The target is a cyclophilin-type PPIase domain-containing protein from Nocardioidaceae.

Target sequence: MTVKTVPALALALAAAMLSTACSSEQSDAGSAPSSSSASPGKGGCAYVDSGQEAAKPVQKPPAEPTEKGDVPVDIATNFGDLSATLDGKTAPCAVNSFLSLARQGWYDDTSCHRITSDSRGFHVLQCGDPTGTGTGDPGYRFAEEVDADTSYEPGTIAMAKTTQPDTTGAQLFIVYDTTQLPAQYTVLGTLTPAGLAVAKKAAAAAVKGKPDGYDGPPATAVTVTGVTRG

Starting binder: DDRYDADRRRVSDDVLAIDITDNETGDEYLLVVDREANWAILYDSDRERIGGFMYTGDLDDVDVEDILNKSGYII

In silico complex, binder last:
Amino acid sequence: MTVKTVPALALALAAAMLSTACSSEQSDAGSAPSSSSASPGKGGCAYVDSGQEAAKPVQKPPAEPTEKGDVPVDIATNFGDLSATLDGKTAPCAVNSFLSLARQGWYDDTSCHRITSDSRGFHVLQCGDPTGTGTGDPGYRFAEEVDADTSYEPGTIAMAKTTQPDTTGAQLFIVYDTTQLPAQYTVLGTLTPAGLAVAKKAAAAAVKGKPDGYDGPPATAVTVTGVTRG
Amino acid sequence: DDRYDADRRRVSDDVLAIDITDNETGDEYLLVVDREANWAILYDSDRERIGGFMYTGDLDDVDVEDILNKSGYII
């Protein structure tokens, strides 16, 4: 019965209080981001340490997105400008991270490390790693901002991730021709028609002399020289 | 318990293939590391290429957990 009562037992189960002290270290909030949502609720974006040293010195973005609508940008390359409009409405955290990294010089003078060219529907140019290897990240990662209807039409700029959820970093890919991918990658924005023409020009140089089905380093270097607001 | 089961096969002096099972999700991958090309490709269970990156390390040093969780950005 209410032995009670003995709410003193609750105290004698100081092991429970001991476990709460330990559980503050085990903080369920720290063990797994439960957010599968594309956008954060109130309180802003959650940028989580990746466990990897940043490939370039950068600070995390502010938790509150600085932009919440369309953001025109120019991504300058050695083939011309990839003029684009970023989608701060549907991808506020990815746009916030991209603009923060751009301001800090993350993308300046970086190579695109991977090109794919496959007539069965895989045409992407992957960029955004200052190491040039495909393994670099900015020291933080965050949740994907996608929904089931997300598609990857030519001109799409989207964020790469690892095989795990909530691992969007700084690497991005540009869809320069027909591409079919599952809806797993945040759409950062869309190239203008002029920007897509530049992407196709860069891709043509990158796959020159390569067979259909190519997945590898560009044959001709594609270098992002900087990012400016439009 | 290890998150990933990895069954490694040296295909040649320069090529390592690793069959990977993610024990948490049941997902299966194939990682092929080619040191002649200095390139690695990650394939899904349908053998579609989902990741590609430079690898210049020793084939004996390939770390599946590092690649899948930290280094192997896919699309």

All structures and changes in binding described here were computed, not measured.

## Variant 1

I41F left predicted affinity about the same. Either side chain only grazed target D215, so the ring added little. Binder I50 gained a backbone hydrogen bond to target R114, while binder R49 lost its salt bridge to target D118 and its bond to G213. The starting design remained the baseline.

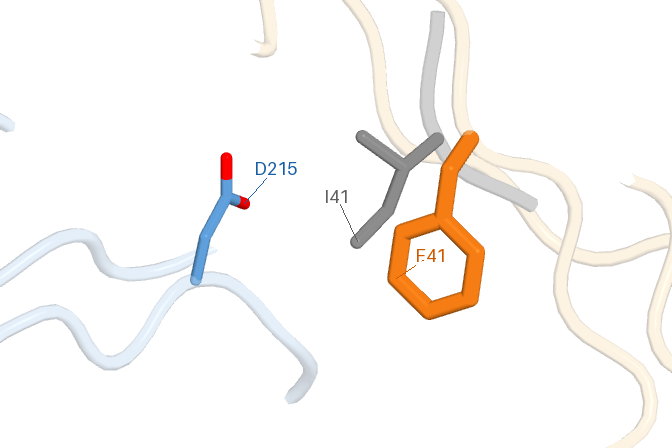
I41F near target D215, with the old side chain gray, the new one orange and target residues blue. The close-ups each come from a single predicted structure, whose polar contacts are dashed; only those that persist from model to model count as bonds in the text.

## Variant 2

R49F, K70I, S71K and Y73L together scored below the baseline. In the binder's C-terminal loop, Y73 had hydrogen-bonded to target D137 and R141 and nestled against A160, K161, T162 and Q171. Leucine, with no hydroxyl or ring, made only glancing contacts as the binder moved. Binder F49 traded arginine's polar bonds for contact with target F122, and I70 drew away from target Q52. Any of these losses could have contributed.

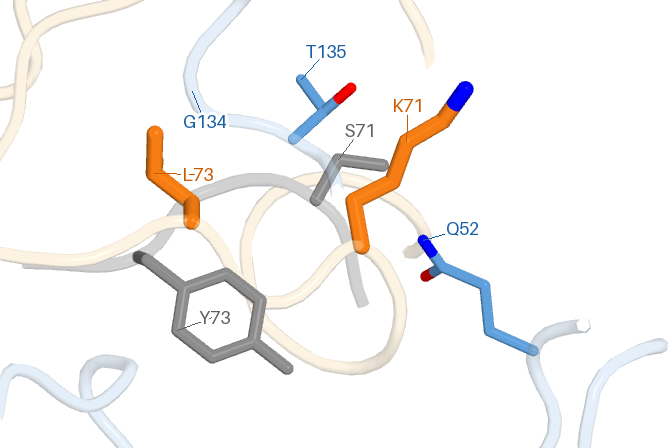
Y73L and S71K near target Q52, G134 and T135, with the old binder superimposed on the new pose.

## Variant 3

W39Q, Y73L, I74Q and I75Y were expected to reduce affinity greatly. The variant could not be placed reliably, so only the old contacts offer clues. Binder W39 had rested on target R114, G216 and P217, and binder I75 had filled a largely hydrophobic pocket formed by target F122, V124, A160, F173 and Y185. Changing both, along with the two residues preceding I75, probably disturbed too many anchors at once.

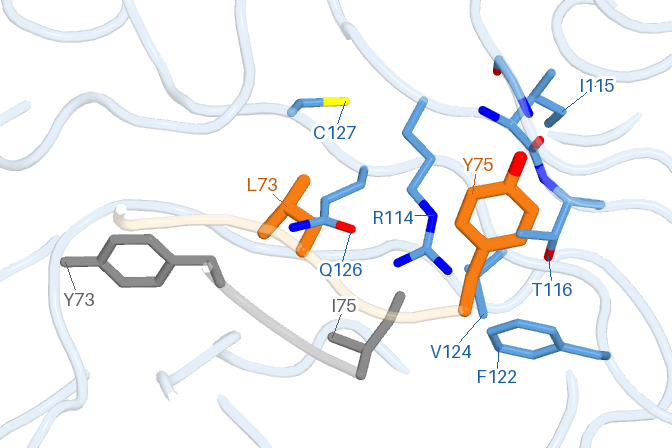
Y73L and I75Y, superimposed on the earlier pose, near target R114, F122, V124 and Q126.

## Variant 4

With R3F, D22E, K70L and Y73D, predicted affinity decreased sharply. Binder F3 could not keep arginine's hydrogen bond to target Q164, and the short, charged D73 reproduced little of tyrosine's packing. The binder shifted, losing backbone bonds from its helix to target T163 and R141. Binder positions 22 and 70 kept their contacts, so positions 3 and 73 seem the likelier causes.

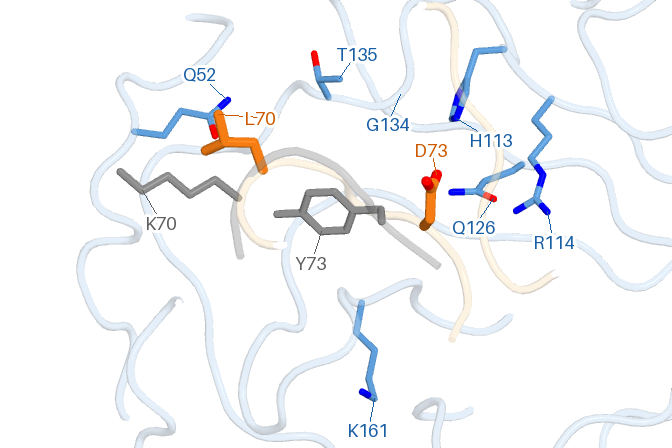
Y73D and K70L near target Q52, Q126, G134 and K161.

## Variant 5

The combination of L42N, N69H, K70F and I74V scored far below the baseline. Binder I74 had paired its backbone with target K161; in the altered pose, V74 instead lay against target F122, F173 and L181. Binder H69 and F70 retained their predecessors' contacts. The drop is not clearly explained, though the polar N42 might have unsettled a strand of the binder's own fold.

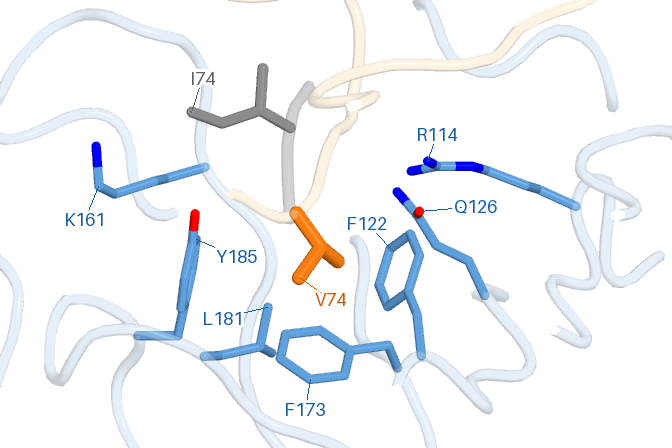
I74V among target F122, K161, F173 and L181.

## Variant 6

M54K, S71V, Y73V and I75G increased predicted affinity, and this variant became the baseline. The binder's tail slid along the target by one residue. Binder V73 took over the backbone pairing with target K161, and binder I74 entered the pocket vacated by I75, meeting target F122, Q126, A160, F173 and L181. On either side, the backbones of binder G72 and G75 hydrogen-bonded to target Q126 and Y185, respectively.

Binder K54 preserved methionine's backbone pairing with target T133, while V71 made only light contacts. Binder R49 lost its bonds to target D118 and G213, and L68 its bond to target T163. Smaller side chains at 73 and 75 plausibly let the tail seat its backbone more closely, but no single edit can take the credit.

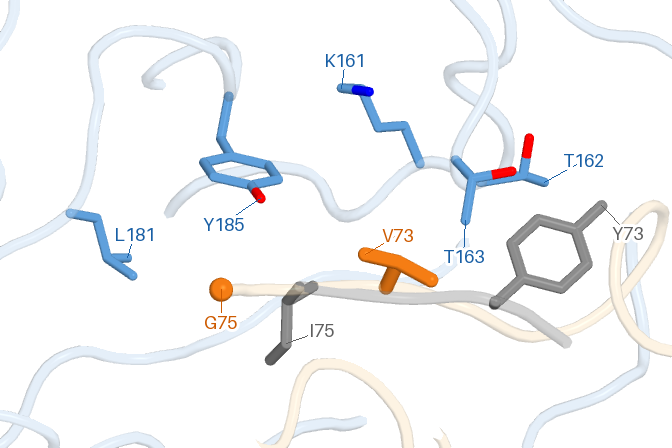
Y73V and I75G near target K161, T162 and Y185, with the old binder superimposed on the new pose.

## Variant 7

D22Y, E36Q, E48I and L68K scored far below the new baseline. Binder K68 gained a hydrogen bond to target T163, but the binder moved, separating its R3 from target Q164 and its I74 from target A160. The other edited positions had made little or no contact. Putting a charge in place of a helix leucine may have disturbed the support for the tail.

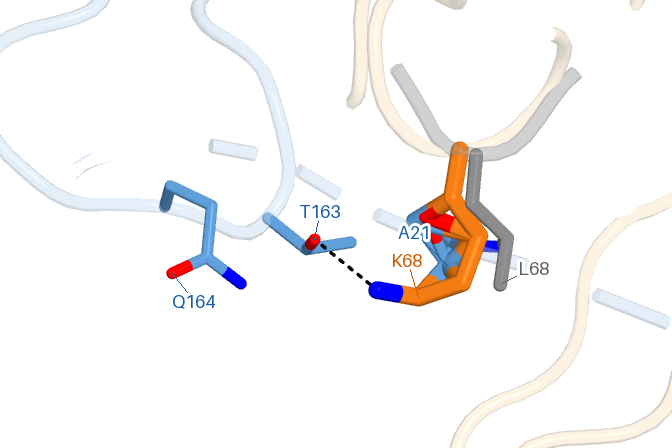
L68K beside target T163 and Q164.

## Variant 8

I74V, this time alone, was expected to enhance affinity and was carried into the baseline. Valine kept the contacts with target F122, Q126, A160 and F173, gave up L181, and gained a backbone hydrogen bond to target R114. Binder I50 lost its own bond to R114 as the pose adjusted.

Being one carbon smaller may have let the residue settle better while staying hydrophobic. The same edit had accompanied a large drop in variant 5, but with different companion edits and the original tail.

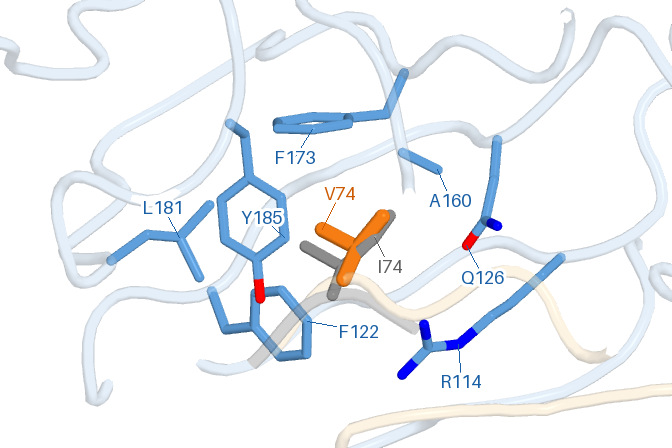
I74V among target R114, F122, Q126, A160 and F173.

## Variant 9

E36D made no appreciable difference to predicted affinity. Neither acid at this binder loop position engaged the target consistently. A hydrogen bond appeared between binder D22 and target Q164 without evident benefit, and the baseline stayed.

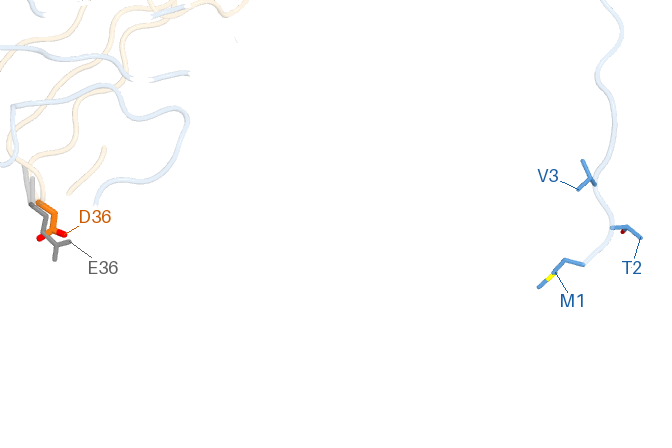
E36D with target M1, T2 and V3.

## Variant 10

R47M scored level with the baseline and was not kept. This binder loop residue had no lasting target contact before or after, so its charge appeared dispensable. Binder D22 again bonded to target Q164.

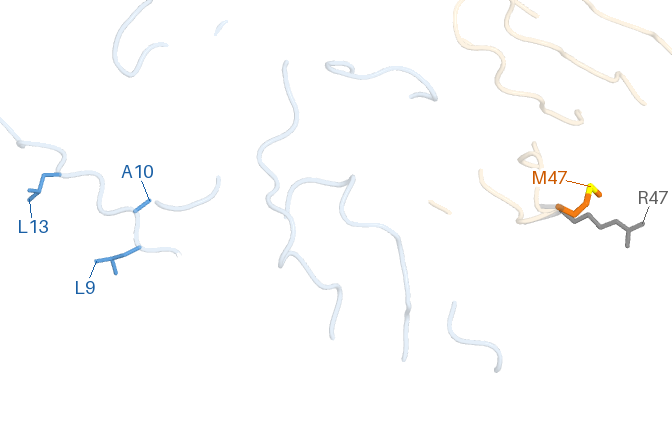
R47M with target L9, A10 and L13.

## Variant 11

Predicted affinity held steady with D7S, A17Y, D19E and E24I. All four binder positions lay outside the interface, which probably explains the tolerance. The binder repositioned and its R49 regained a bond to the backbone of target G213, but the baseline was unchanged.

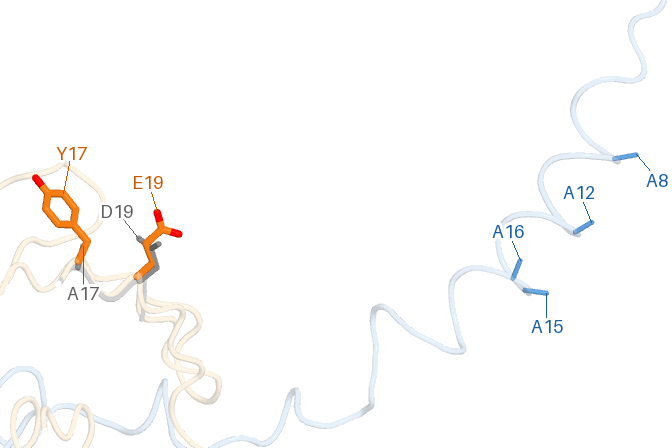
D19E and A17Y with target A8, A12, A15 and A16.

## Variant 12

K70R was expected to leave affinity essentially unchanged. Like lysine, arginine reached from the binder's helix to lie against target Q52 and T135, and it added a hydrogen bond to Q52. Exposed hydrogen bonds compete with water, which may explain the lack of gain. Lysine was retained.

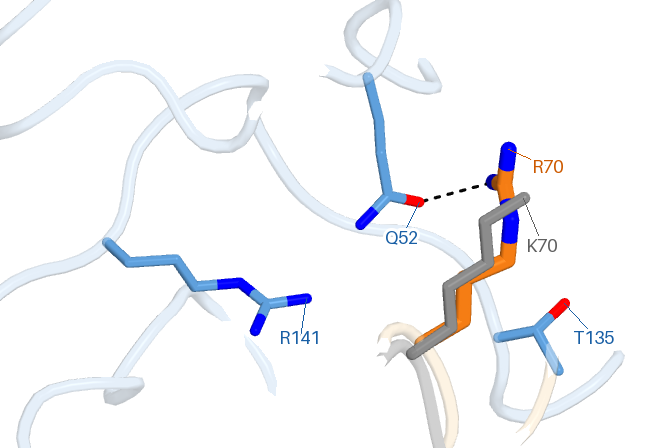
K70R near target Q52, T135 and R141.

## Variant 13

D7R, E36D, I41T and G72P together scored about even with the baseline. Binder G72 had formed backbone bonds to target Q126 and G134. Proline, which has no amide hydrogen, lost them but pressed its ring against target A160, K161 and Q171, perhaps compensating. Binder K70 slipped off target T135, and the other edited residues stayed clear of the target. None of the edits was kept.

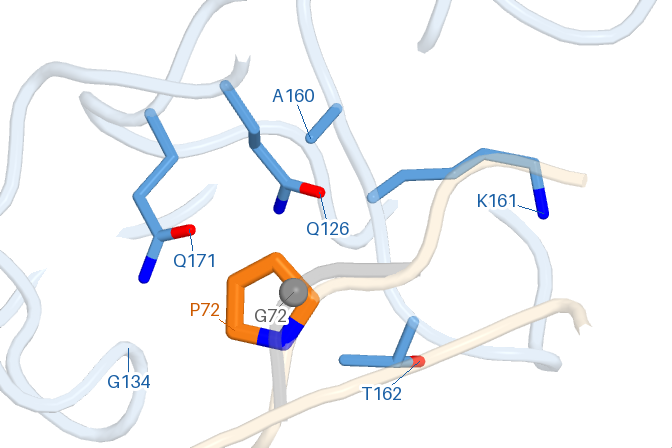
G72P among target Q126, G134, A160, K161 and Q171.

## Variant 14

D5Q had a negligible effect on predicted affinity. Although the pose changed, neither residue on the binder's first strand held a target contact, and the baseline stood.

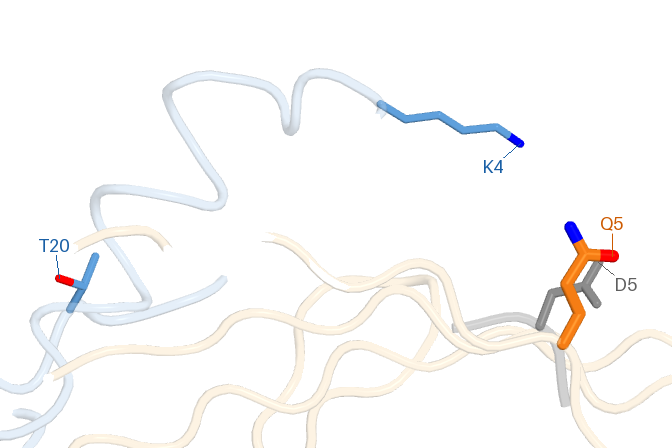
D5Q with target K4 and T20.

## Variant 15

Y29H, L30K, R47I and K70E brought a large decrease in predicted affinity. Binder H29 still met target T163, and E70 still met target Q52 and T135, but the binder shifted and its F53 left target G134. These contacts explain little. The charge reversal at 70 may have been unfavorable near target D137, or L30K may have weakened the binder's fold.

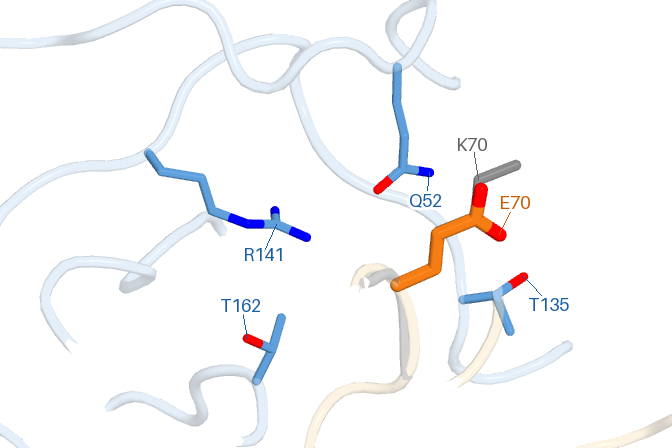
K70E near target Q52, T135 and R141.

## Variant 16

E36D, R47E, L68M and V71S scored below the baseline. Binder S71 leaned against target K161, and M68, like leucine, only brushed target T162 and T163. In the changed pose, binder G72 lost its backbone pairing with target G134, a possible cause of the decline. A salt bridge from binder D36 to target K4, outside the main site, did not rescue the variant.

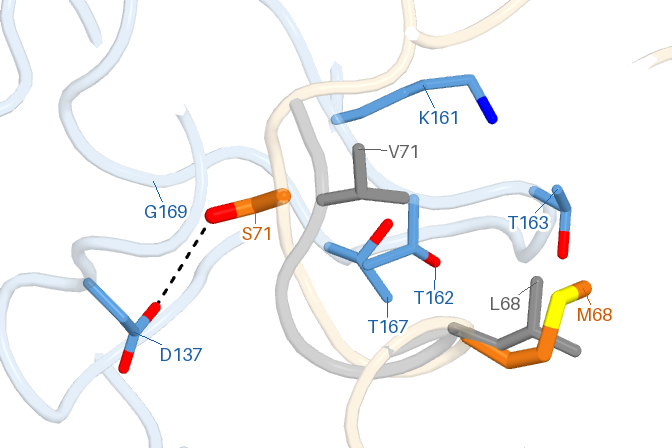
V71S and L68M near target K161, T162 and T163, with the old binder superimposed on the new pose.

## Variant 17

W39Y, K54S, V73M and G75D were expected to reduce affinity substantially. Binder Y39 hydrogen-bonded to target D215 but lost tryptophan's contact with H113 and R114. Binder S54 and M73 kept their backbone pairings, and D75 added a side-chain bond to target Y185. However, binder V74 pulled away from target Q126 and A160. The new polar contacts, including a salt bridge from binder E48 to target R120, apparently could not offset the poorer packing.

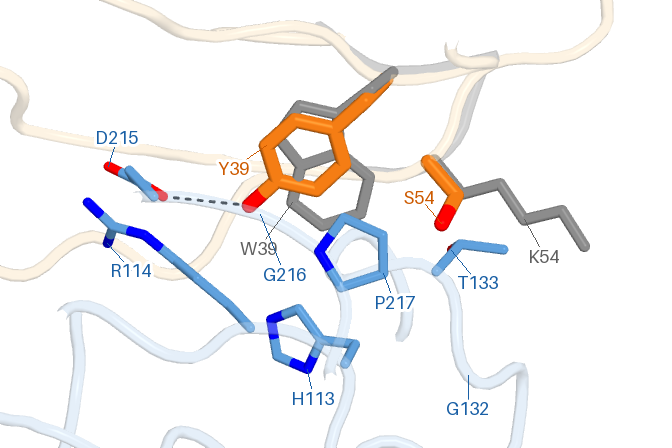
W39Y and K54S near target H113, R114, T133 and D215.

## Variant 18

V11W, D19W, G52Q and V73Y scored far below the baseline, and no dependable binding arrangement emerged. Binder G52 had sat close to target H113, R114 and T133, where glutamine might not fit. Tyrosine had been accommodated at 73 originally, but could have crowded the shifted tail against target K161 to T163. The new tryptophans, at positions away from the interface, might also have strained the fold.

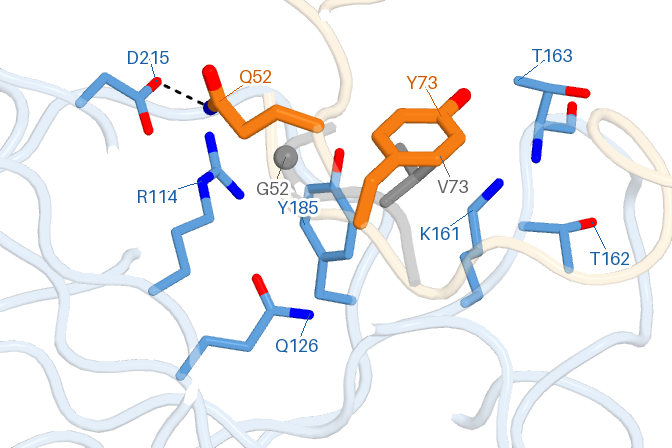
V73Y and G52Q near target R114, K161, T162 and T163.

## Final design

The best design was variant 8, carrying M54K, S71V, Y73V, I74V and I75G. It scored far above the start, with a confidently predicted interface.

Final binder: DDRYDADRRRVSDDVLAIDITDNETGDEYLLVVDREANWAILYDSDRERIGGFKYTGDLDDVDVEDILNKVGVVG

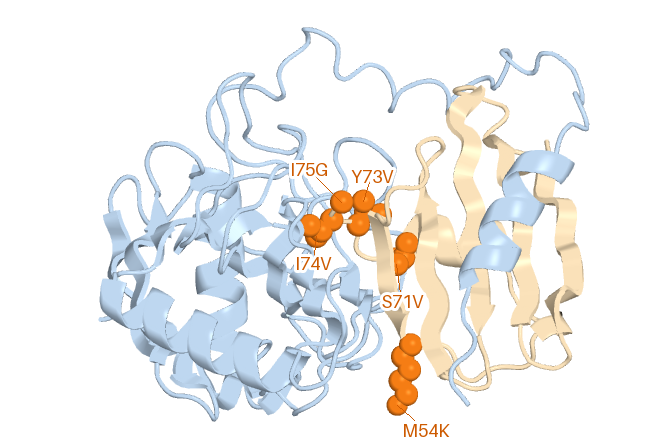
The final complex, with the target pale blue, the binder pale orange and side chains that differ from the start as orange spheres.

The predictions favor a compact binder tail that offers its backbone to the target: G72 to Q126 and G134, V73 to K161, V74 to R114, and G75 to Y185. Binder position 74 suited a small hydrophobic side chain against target F122, A160 and F173, with valine preferred over isoleucine. The best flanking residues seen were valine at 73 and glycine at 75, while proline appeared tolerable at 72.

Around the tail, the models favor keeping binder W39 broadly against target H113, R114, G216 and P217, and a long, positive side chain at binder position 70 beside target Q52 and T135. Binder F53 covered target G134 and T135, and position 54 paired with target T133 through its backbone. Binder R3 and Y29 held target Q164 and T163. Binder R49 lay against target D215, though near the like charge of R120.

The predictions argue against adding bulk at binder positions 52, 73 and 75, replacing W39, or putting charges at L30 and L68, although these warnings all come from combined edits. Extra peripheral hydrogen bonds brought no predicted gain; the improvements came with a reseated tail.